User: A phenylalanine sits exposed at the end of a helix on this target, just before a glycine and a serine, and a nanobody's CDR3 loop leans against it. I'd like to learn what improves that nanobody. The target is a DUF3343 domain-containing protein, and these are the starting sequences, each numbered straight along its chain.

Target: MNEYVIVFSSSFYTAAYARDRLLQAGINTNLMKTPAQLFGSCGYGITLITNEEGLERIKATLRQNQINWRAIFRLENERGILRYQAV

Starting nanobody: QVQLQESGGGLVQAGGSLRLSCAASGRTSIINIMGWFRKAPGKEREFVAAIRLSSGTTYYADSVKGRFAFSRDNAKNTVYLQMNSLKPEDTAVYYCVAITIEGETDPPSTIIFYWGQGTQVTVSS

Folding the sequences together gives this model.
């Protein structure tokens, strides 16, 4: 189980729409305003805790709804340093 | 590789003001963003304000817009958060953050958060 951040290249509406489409597929996520700003983009992202199989379900669901993401980061916490690694 | 030293916290009455400072040292040339988060008891850590050092662009959480103002020293090693019209809800430990963005790609490959130790802000009624 890992924490993931999915960043969209567009407005709050894209992240909220993605969350709603994922929820309809039985996948809970959280809107996360702050991390998207940290990636140099204006806007929003979603966060969740899942495994690799769960992440592939998320990608498939987003593709089925024609939602493009800009990046997916895995949060890694090693020796107190928080690292977001693109996957 | 980056060290952060916060200062300026304290006890203040509602409606009052405080100015937080955060001095960065070490490999400061790799820092892309400096900012502030806060953590109140029983709440998740939340974003407060940030500045992108290359452009000077600032960002604020909705809960602090109009009351908090970000500024920086021209040397780019120190940032300030002016907190005005303080409310009891602003009571929290405030953490300075320095964010590095690695990779020449868009989007980047790695993003690292360096955190300060925190400074307590307490707003009494």
């Amino acid at each position: 189980m890992n924490e993931y951040v999915i960043v969209f290249s567009s407005s709050f509406y894209t992240a909220a729409y993605a969350r709603d489409r994922l929820l309809q597929a039985g996948i809970n996520t959280n809107l996360m305003k702050t991390p998207a700003q940290l990636f140099g983009s204006c806007g929003y992202g979603i966060t969740l805790i899942t495994n690799e199989e769960g992440l592939e379900r998320i990608k498939a669901t987003l593709r089925q709804n024609q939602i493009n993401w800009r990046a997916i980061f895995r949060l890694e916490n090693e020796r107190g340093i928080l690292r977001y690694q693109a996957v | 590789q980056v060290q952060l030293q916060e200062s300026g916290g304290g006890l203040v009455q509602a409606g009052g003001s405080l100015r937080l400072s955060c001095a960065a040292s070490g490999r400061t040339s790799i820092i892309n963003i400096m900012g502030w988060f806060r953590k109140a008891p029983g709440k998740e850590r939340e974003f407060v304000a940030a500045i992108r050092l290359s452009s000077g662009t600032t960002y604020y959480a909705d809960s602090v817009k109009g009351r908090f103002a970000f500024s920086r020293d021209n040397a780019k090693n120190t940032v300030y958060l002016q907190m005005n019209s303080l409310k009891p809800e602003d009571t929290a430990v405030y953490y300075c953050v320095a964010i590095t963005i690695e990779g020449e790609t868009d989007p980047p490959s790695t993003i690292i958060f360096y955190w300060g130790q925190g400074t307590q802000v307490t707003v009494s009624s």

Advisor: That phenylalanine is target Phe39. Beside it lie target Leu38 and Phe73, and a strand running from Ile81 to Ala86. The binder's CDR3 runs along that strand, its backbone pairing with target Leu82, Tyr84 and Ala86. Both the structures and the effects discussed here come from computation on modelled interfaces, not from experiment.

User: Consider Ile111→Phe, in the middle of CDR3. Does it raise, lower, or preserve predicted binding to the target?

Advisor: It lowers it, by a large margin in the predictions. In the parent sequence, Ile111 packs on target Phe39 and Phe73 while its backbone pairs with target Tyr84. With Phe111 the model finds no placement it can trust, so no new contacts can be read. The larger aromatic ring may simply not fit where isoleucine sits.

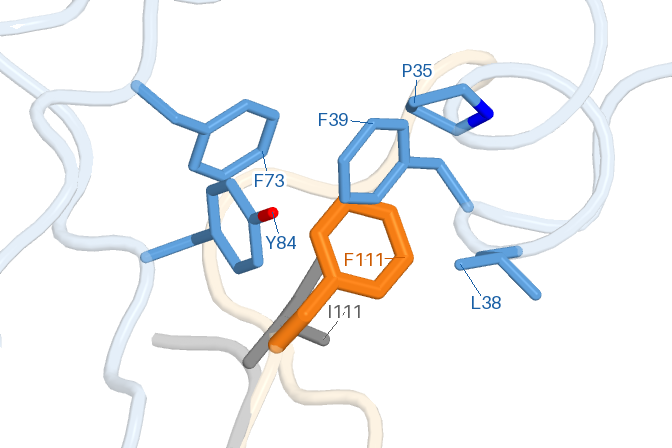
Ile111→Phe laid onto the parent's pose, with the old side chain gray, the new one orange, and target Phe39, Phe73 and Tyr84 among the residues in blue. These views use one predicted model apiece and draw its polar contacts as dashes; the text follows the consensus of the predictions, so the two can differ.

User: Next come two CDR3 mutations together, Ser109→Asn and Phe113→Leu. Is the binder improved, as modelled?

Advisor: It appears not; predicted binding worsens. Asn109 still pairs with the backbone of target Ala86, but the hydrogen bond from the binder's backbone at 109 to target Gln85 is gone. Leu113 keeps its backbone pairing with target Leu82 and still touches Tyr84, yet loses target Leu38. Leucine's smaller, non-aromatic side chain may cover less here, though the pair can't be separated.

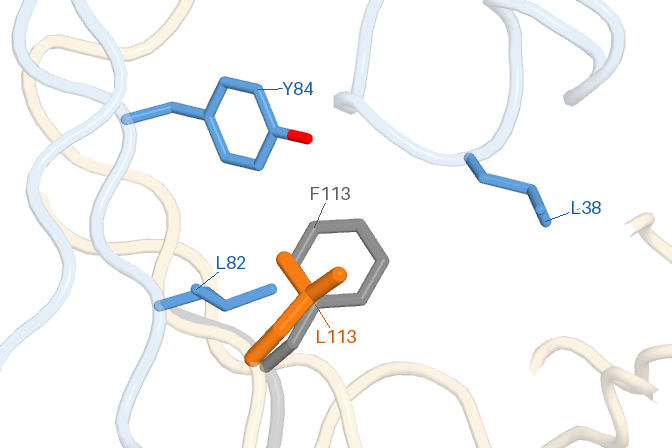
Phe113→Leu beside target Leu38, Leu82 and Tyr84.

User: Does the parent sequence carrying Ile99→Thr and Pro108→Asn, both in CDR3, still hold onto the target as well as before?

Advisor: No, it is predicted to hold on far less well. Ile99 packs on target Leu38, and Pro108 lightly meets target Phe73 and Ala86. Neither replacement gets a reliable modelled position. Both mutations put a polar side chain where a greasy one faced the target, which may be the trouble, but this step can't say which matters more.

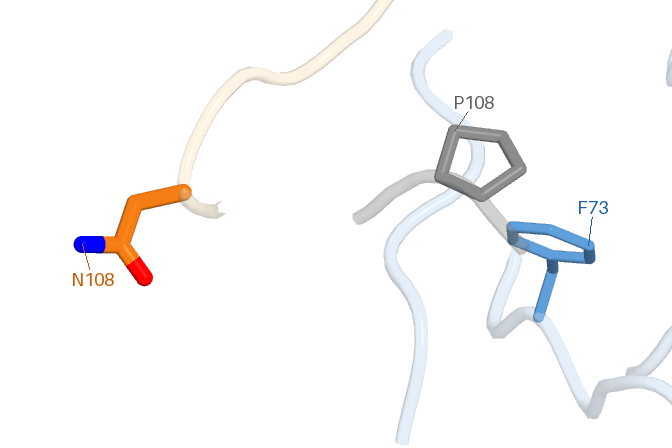
Pro108→Asn laid onto the parent's pose, near target Phe73.

User: Now Asp106→Leu with Ile112→Val, again in CDR3. Is predicted binding diminished?

Advisor: Yes, strongly diminished. Asp106 forms a salt bridge with target Arg70, which uncharged leucine cannot make. Ile112 packs on target Arg83, and valine is a slightly smaller version of it. The variant's pose is too uncertain to show what replaces either contact, so the cause stays open.

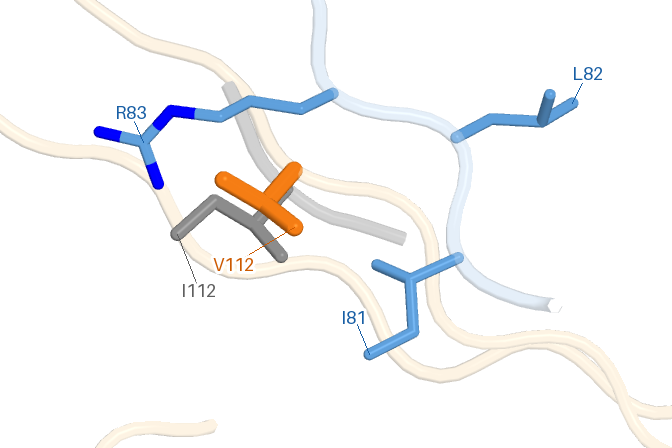
Ile112→Val near target Ile81, Leu82 and Arg83.

User: The same two positions, changed differently: Asp106→Pro and Ile112→Phe. Categorise the pair: affinity-enhancing, affinity-reducing, or affinity-neutral?

Advisor: Affinity-reducing, and heavily so, in the predictions. Proline can't form the salt bridge to target Arg70 either, and it also stiffens the loop. Phe112 puts a bulky ring where isoleucine met target Arg83. Again the model offers no dependable pose, so the contacts don't tell us which mutation does the harm.

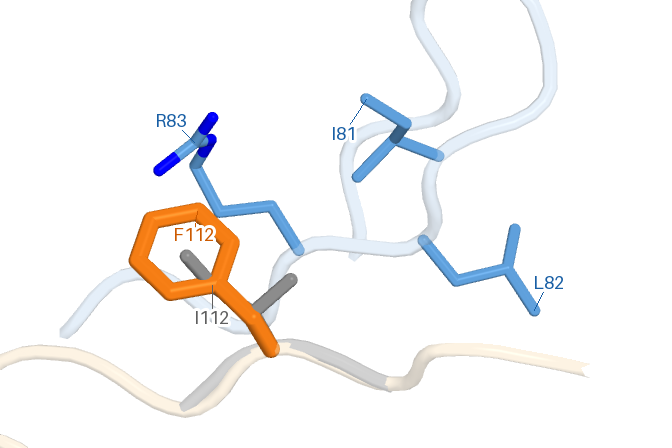
Ile112→Phe laid onto the parent's pose, near target Ile81, Leu82 and Arg83.

User: Consider Thr110→Asn with Ile112→Leu. Do they raise, lower, or preserve predicted binding?

Advisor: They roughly preserve it, so the parent sequence stays as it was. Thr110 packs on target Arg83 and hydrogen-bonds to target Gln85; Asn110 keeps only light contact with Arg83, Tyr84 and Gln85. Leu112 still packs on Arg83 and adds target Ile81. That gain may offset the loss at 110.

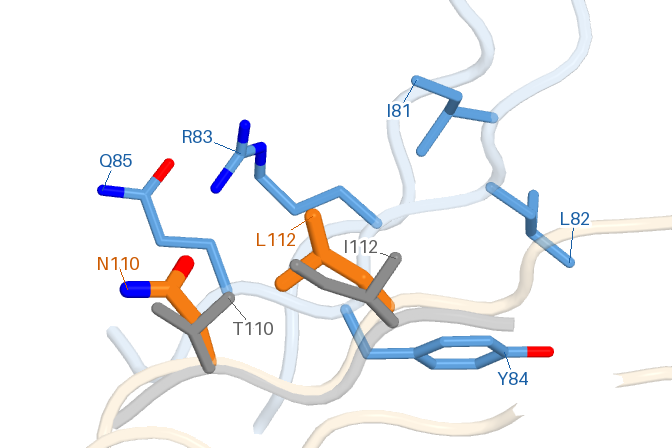
Thr110→Asn and Ile112→Leu along target Ile81, Arg83 and Gln85.

User: Is this binder improved by Arg52→Ser in CDR2 together with Ile111→Glu in CDR3?

Advisor: It appears not; predicted binding becomes much worse. Arg52 has only a slight hold on target Gln37 and Gly40. Ile111 is the one nestled against target Phe39 and Phe73, and a negative charge is a poor match for two aromatic rings. That is a plausible reason, not a proven one, because the variant has no trustworthy pose and both positions changed.

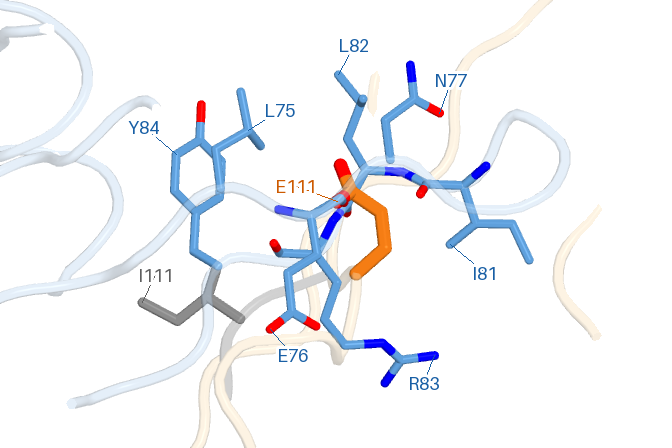
Ile111→Glu laid onto the parent's pose, near target Ile81, Arg83 and Tyr84.

User: Take Asp106→Tyr by itself. Does that variant still hold onto the target as well as before?

Advisor: Yes, and even better, according to the predictions. The salt bridge to target Arg70 is given up. In exchange, Tyr106's side chain hydrogen-bonds to the backbone of target Phe39 and packs on Gly40, Ser41, Arg70, Ala71 and Phe73. Broad contact from a large aromatic side chain probably more than repays the lost charge pair. It also means that losing the salt bridge isn't enough to explain the earlier failures at 106. Tyr106 joins the parent sequence.

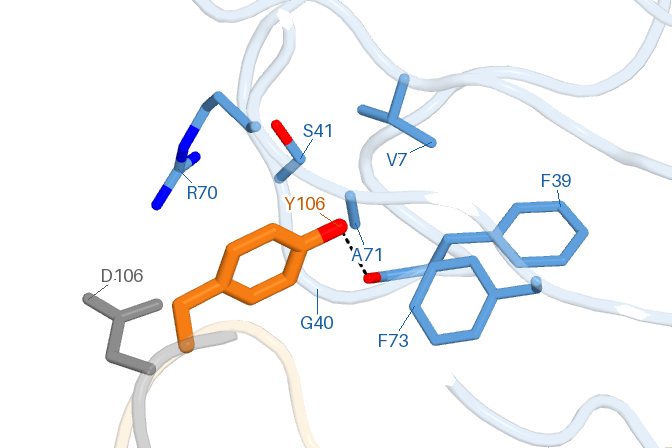
Asp106→Tyr among target Phe39, Gly40, Ser41, Arg70 and Ala71.

User: On that new parent, Tyr59→Leu in CDR2 and Thr100→Val in CDR3 are made together. Is predicted binding diminished?

Advisor: No; it is enhanced. Tyr59 packs on target Gln37 alone, whereas Leu59 packs on both Pro35 and Gln37. Position 100 has no lasting contact with the target before or after, and Thr110 loses its packing on target Arg83. Greasy leucine meeting proline is the likeliest source of the gain, though Val100 can't be ruled out. Both mutations are carried forward.

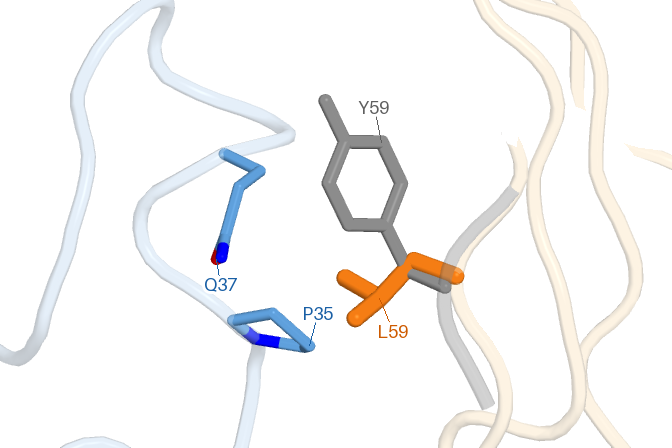
Tyr59→Leu beside target Pro35 and Gln37.

User: Now Leu59→Phe plus Tyr106→His. Affinity-enhancing, affinity-reducing, or affinity-neutral?

Advisor: Affinity-reducing, by a large predicted margin. Phe59 keeps target Gln37 but loses Pro35. His106 is smaller than tyrosine and retains only a faint touch on target Gly40, without the hydrogen bond to Phe39's backbone or the packing around it. Thr110 regains target Arg83, which evidently doesn't compensate. The shrunken contact at 106 looks important, but the two mutations aren't separated.

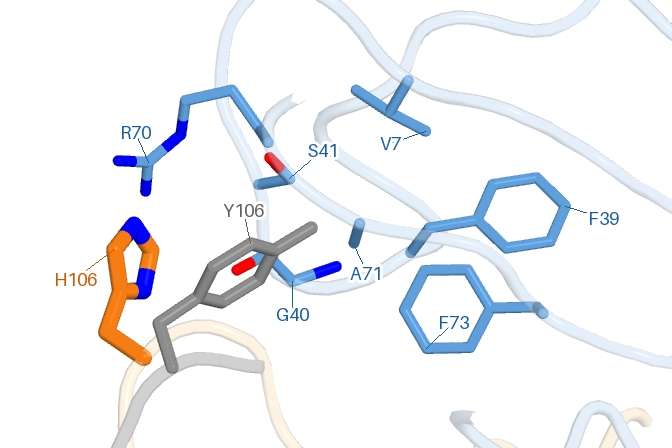
Tyr106→His among target Phe39, Gly40, Ser41 and Arg70.

User: Consider Phe113→Tyr, alone. Does it raise, lower, or preserve predicted binding?

Advisor: It lowers it greatly. In the current parent, Phe113 packs on target Leu38, Phe39 and Tyr84, and its backbone pairs with Leu82. Tyrosine differs only by a hydroxyl group, yet the model no longer settles on a credible arrangement. A polar group added amid mostly greasy neighbours is a possible explanation.

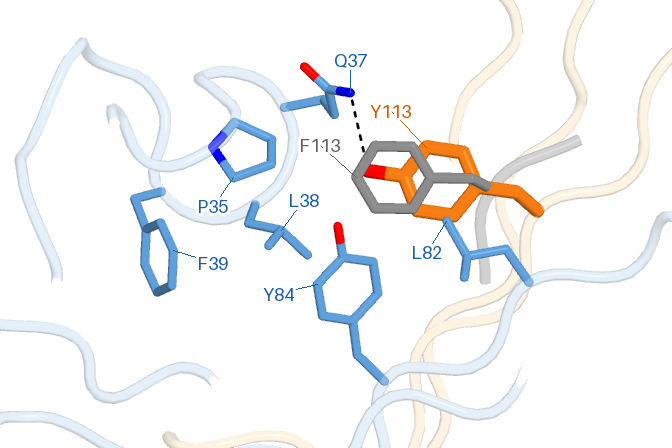
Phe113→Tyr near target Leu38, Phe39, Leu82 and Tyr84.

User: What about Ile33→Arg in CDR1 with Ala50→Tyr in CDR2: is the binder improved?

Advisor: It appears not; the predictions fall sharply. Ile33 packs on target Leu38, and small Ala50 lightly meets the same residue. The pair brings a positive charge and a bulky ring to one leucine, which may spoil a close greasy fit. No reliable pose exists to show which is worse.

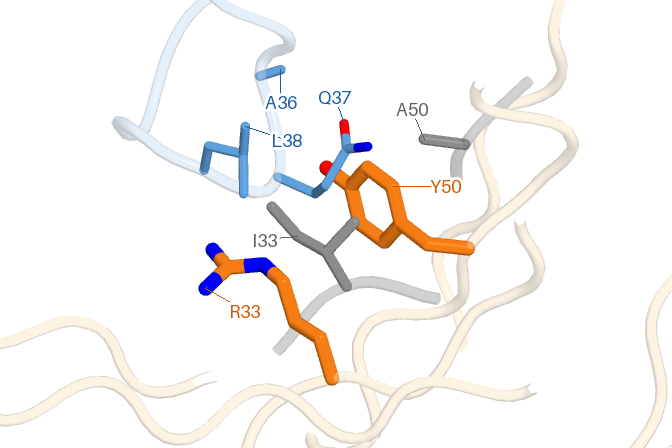
Ile33→Arg and Ala50→Tyr around target Gln37 and Leu38.

User: Back in CDR3, Thr110→Ala and Ile111→Val both trim a side chain. Does the variant still hold onto the target as well as before?

Advisor: Yes, and even better, as predicted. Thr110 gives up its hydrogen bond to target Gln85, and Ala110 packs on Arg83 instead. Val111 keeps everything Ile111 had: target Phe39, Phe73 and the backbone pairing with Tyr84. Elsewhere, the binder's Glu102 gains a salt bridge with target Arg83, and the backbone of Ser109 hydrogen-bonds to Gln85. Those additions may outweigh the lost bond, but the credit belongs to the pair. Both mutations enter the parent sequence.

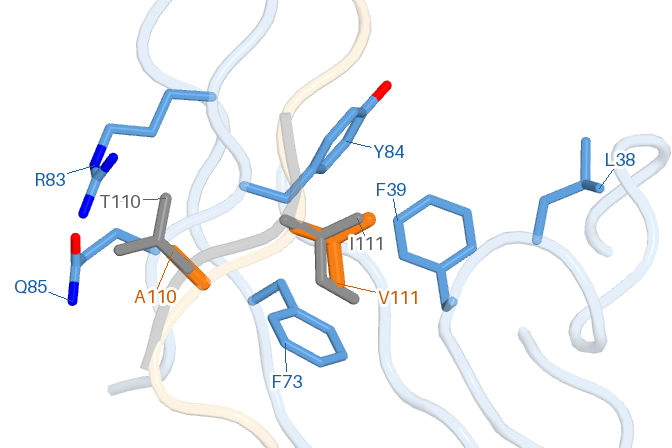
Thr110→Ala and Ile111→Val near target Phe39, Phe73, Arg83 and Gln85.

User: Is predicted binding diminished in the Leu59→Ser variant?

Advisor: Yes, diminished. Leu59 packs on target Pro35 and Gln37, while Ser59 makes no lasting contact with the target. Serine is small and polar, so it probably can't replace leucine's greasy surface. Nothing else changes in this step, so the loss belongs to position 59.

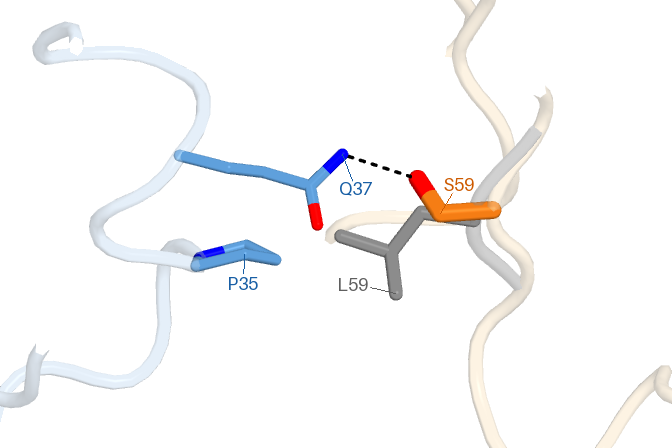
Leu59→Ser beside target Pro35 and Gln37.

User: Categorise Ile99→Thr with Ala110→Ser: affinity-enhancing, affinity-reducing, or affinity-neutral?

Advisor: Affinity-reducing, with a large predicted drop. Ile99 packs on target Leu38 and Ala110 on target Arg83. Both replacements add a hydroxyl group, and Thr99 is less greasy than isoleucine, which may weaken its hold on Leu38. The variant's contacts can't be read with confidence, so the blame remains shared.

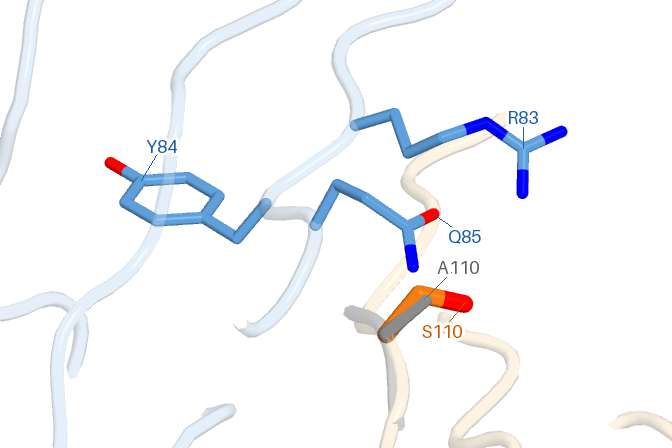
Ala110→Ser near target Arg83, Tyr84 and Gln85.

User: Consider Leu59→Tyr, which restores the original residue there. Does it raise, lower, or preserve predicted binding?

Advisor: It lowers it. Tyr59 packs on target Gln37 but not Pro35. Arg52's side chain gains a hydrogen bond to the backbone of Gln37, while Tyr106 loses its own to the backbone of Phe39. Leucine's greasy contact with Pro35 again seems to be what counts, and this single mutation supports giving Leu59 at least part of the credit for the earlier gain.

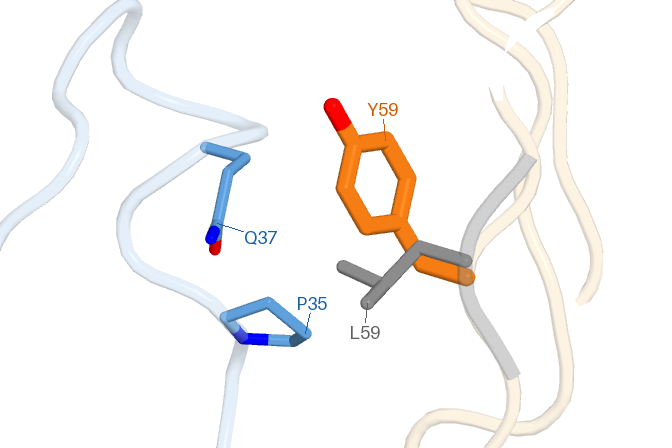
Leu59→Tyr beside target Pro35 and Gln37.

User: Pro108→Asn was paired earlier. Is the binder improved by it alone?

Advisor: It appears not; predicted binding is far worse. Pro108 now packs on target Phe73, and polar asparagine is a weaker match for that ring. The model gives no firm pose for Asn108. This mutation is damaging by itself here, so it could account for much of the earlier paired loss, leaving Ile99's share unclear.

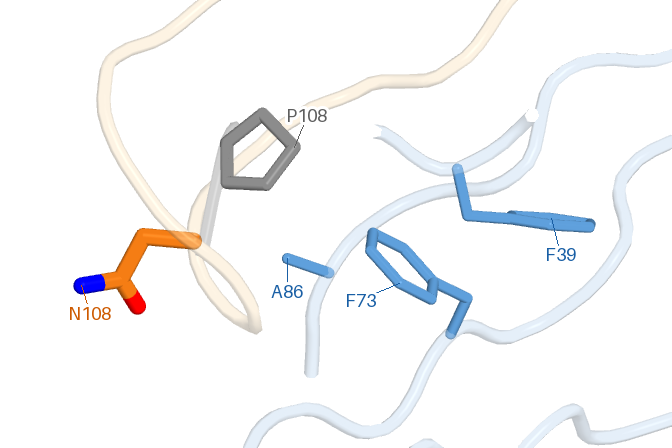
Pro108→Asn laid onto the parent's pose, near target Phe39, Phe73 and Ala86.

User: Does the variant with Ser109→Tyr and Val111→Lys still hold onto the target as well as before?

Advisor: No, much less well, by prediction. Ser109 works through its backbone, bonding to target Gln85 and pairing with Ala86. Val111 packs on target Phe39 and Phe73. A charged lysine suits that greasy spot poorly, and Tyr109 adds considerable bulk. Either could be responsible, as no dependable pose emerges.

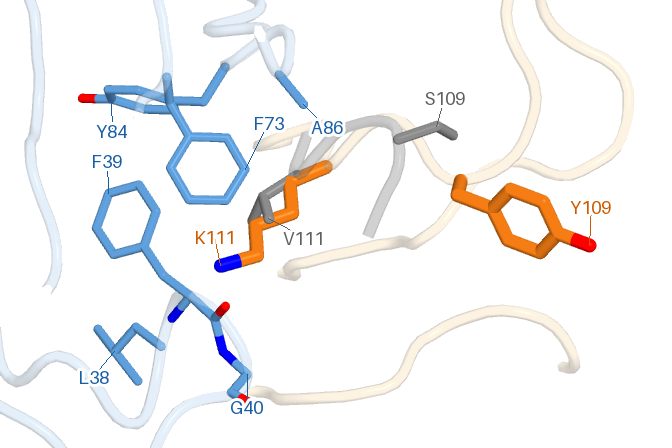
Ser109→Tyr and Val111→Lys laid onto the parent's pose, near target Phe39, Phe73, Tyr84 and Ala86.

User: And with Leu59→Thr plus Phe113→Gly, is predicted binding diminished?

Advisor: Yes, severely. Leu59's packing on target Pro35 and Gln37 is at stake, as is Phe113's on Leu38, Phe39 and Tyr84. Glycine has no side chain to fill that second space, a likely contributor, but the pose is unreliable and the mutations came together.

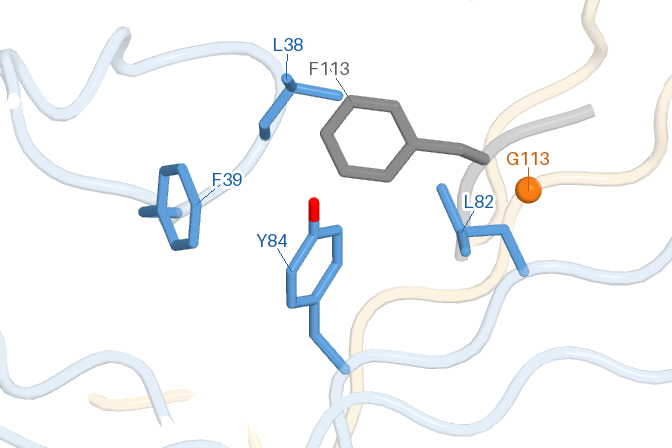
Phe113→Gly near target Leu38, Phe39, Leu82 and Tyr84.

User: Which design is best overall, then?

Advisor: The parent sequence that gained Thr110→Ala and Ile111→Val. Compared with the start it carries Leu59, Val100, Tyr106, Ala110 and Val111, and its predicted binding is far stronger.

Final nanobody: QVQLQESGGGLVQAGGSLRLSCAASGRTSIINIMGWFRKAPGKEREFVAAIRLSSGTTLYADSVKGRFAFSRDNAKNTVYLQMNSLKPEDTAVYYCVAIVIEGETYPPSAVIFYWGQGTQVTVSS

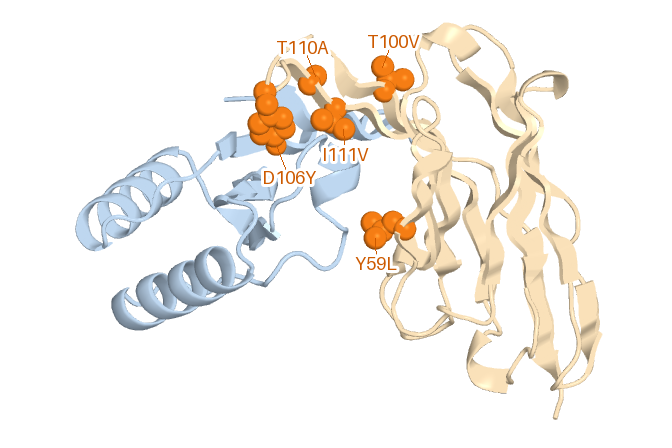
The whole final complex, with the target pale blue, the binder pale orange, and the side chains that differ from the start shown as orange spheres.

User: So what does this target want from a binder?

Advisor: The predictions favor a CDR3 that pairs with the target's Leu82 to Ala86 strand while setting greasy side chains against Leu38, Phe39 and Phe73. At 111 they favor a compact, branched side chain, isoleucine or valine. Phenylalanine alone fails there, and the charged residues fail in pairs. At 113 they favor phenylalanine: even tyrosine is costly. At 108, proline suits Phe73 and asparagine does not.

Position 106 favors tyrosine, which reaches Phe39's backbone and spreads over Gly40 to Ala71. It beats aspartate directly, while histidine, leucine and proline were only seen in losing pairs. At 59, leucine against Pro35 is favored over serine and tyrosine.

Some advice is less certain. Isoleucine at 33 and 99, facing Leu38, looks worth keeping, but its replacements were always tested with a partner. Alanine at 110 did well only alongside Val111. At 112, leucine was tolerated in one pair, while valine and phenylalanine appeared in losing ones. Overall, the predictions advise against placing charge or extra polarity against the greasy patch, or bulk where the fit is already close.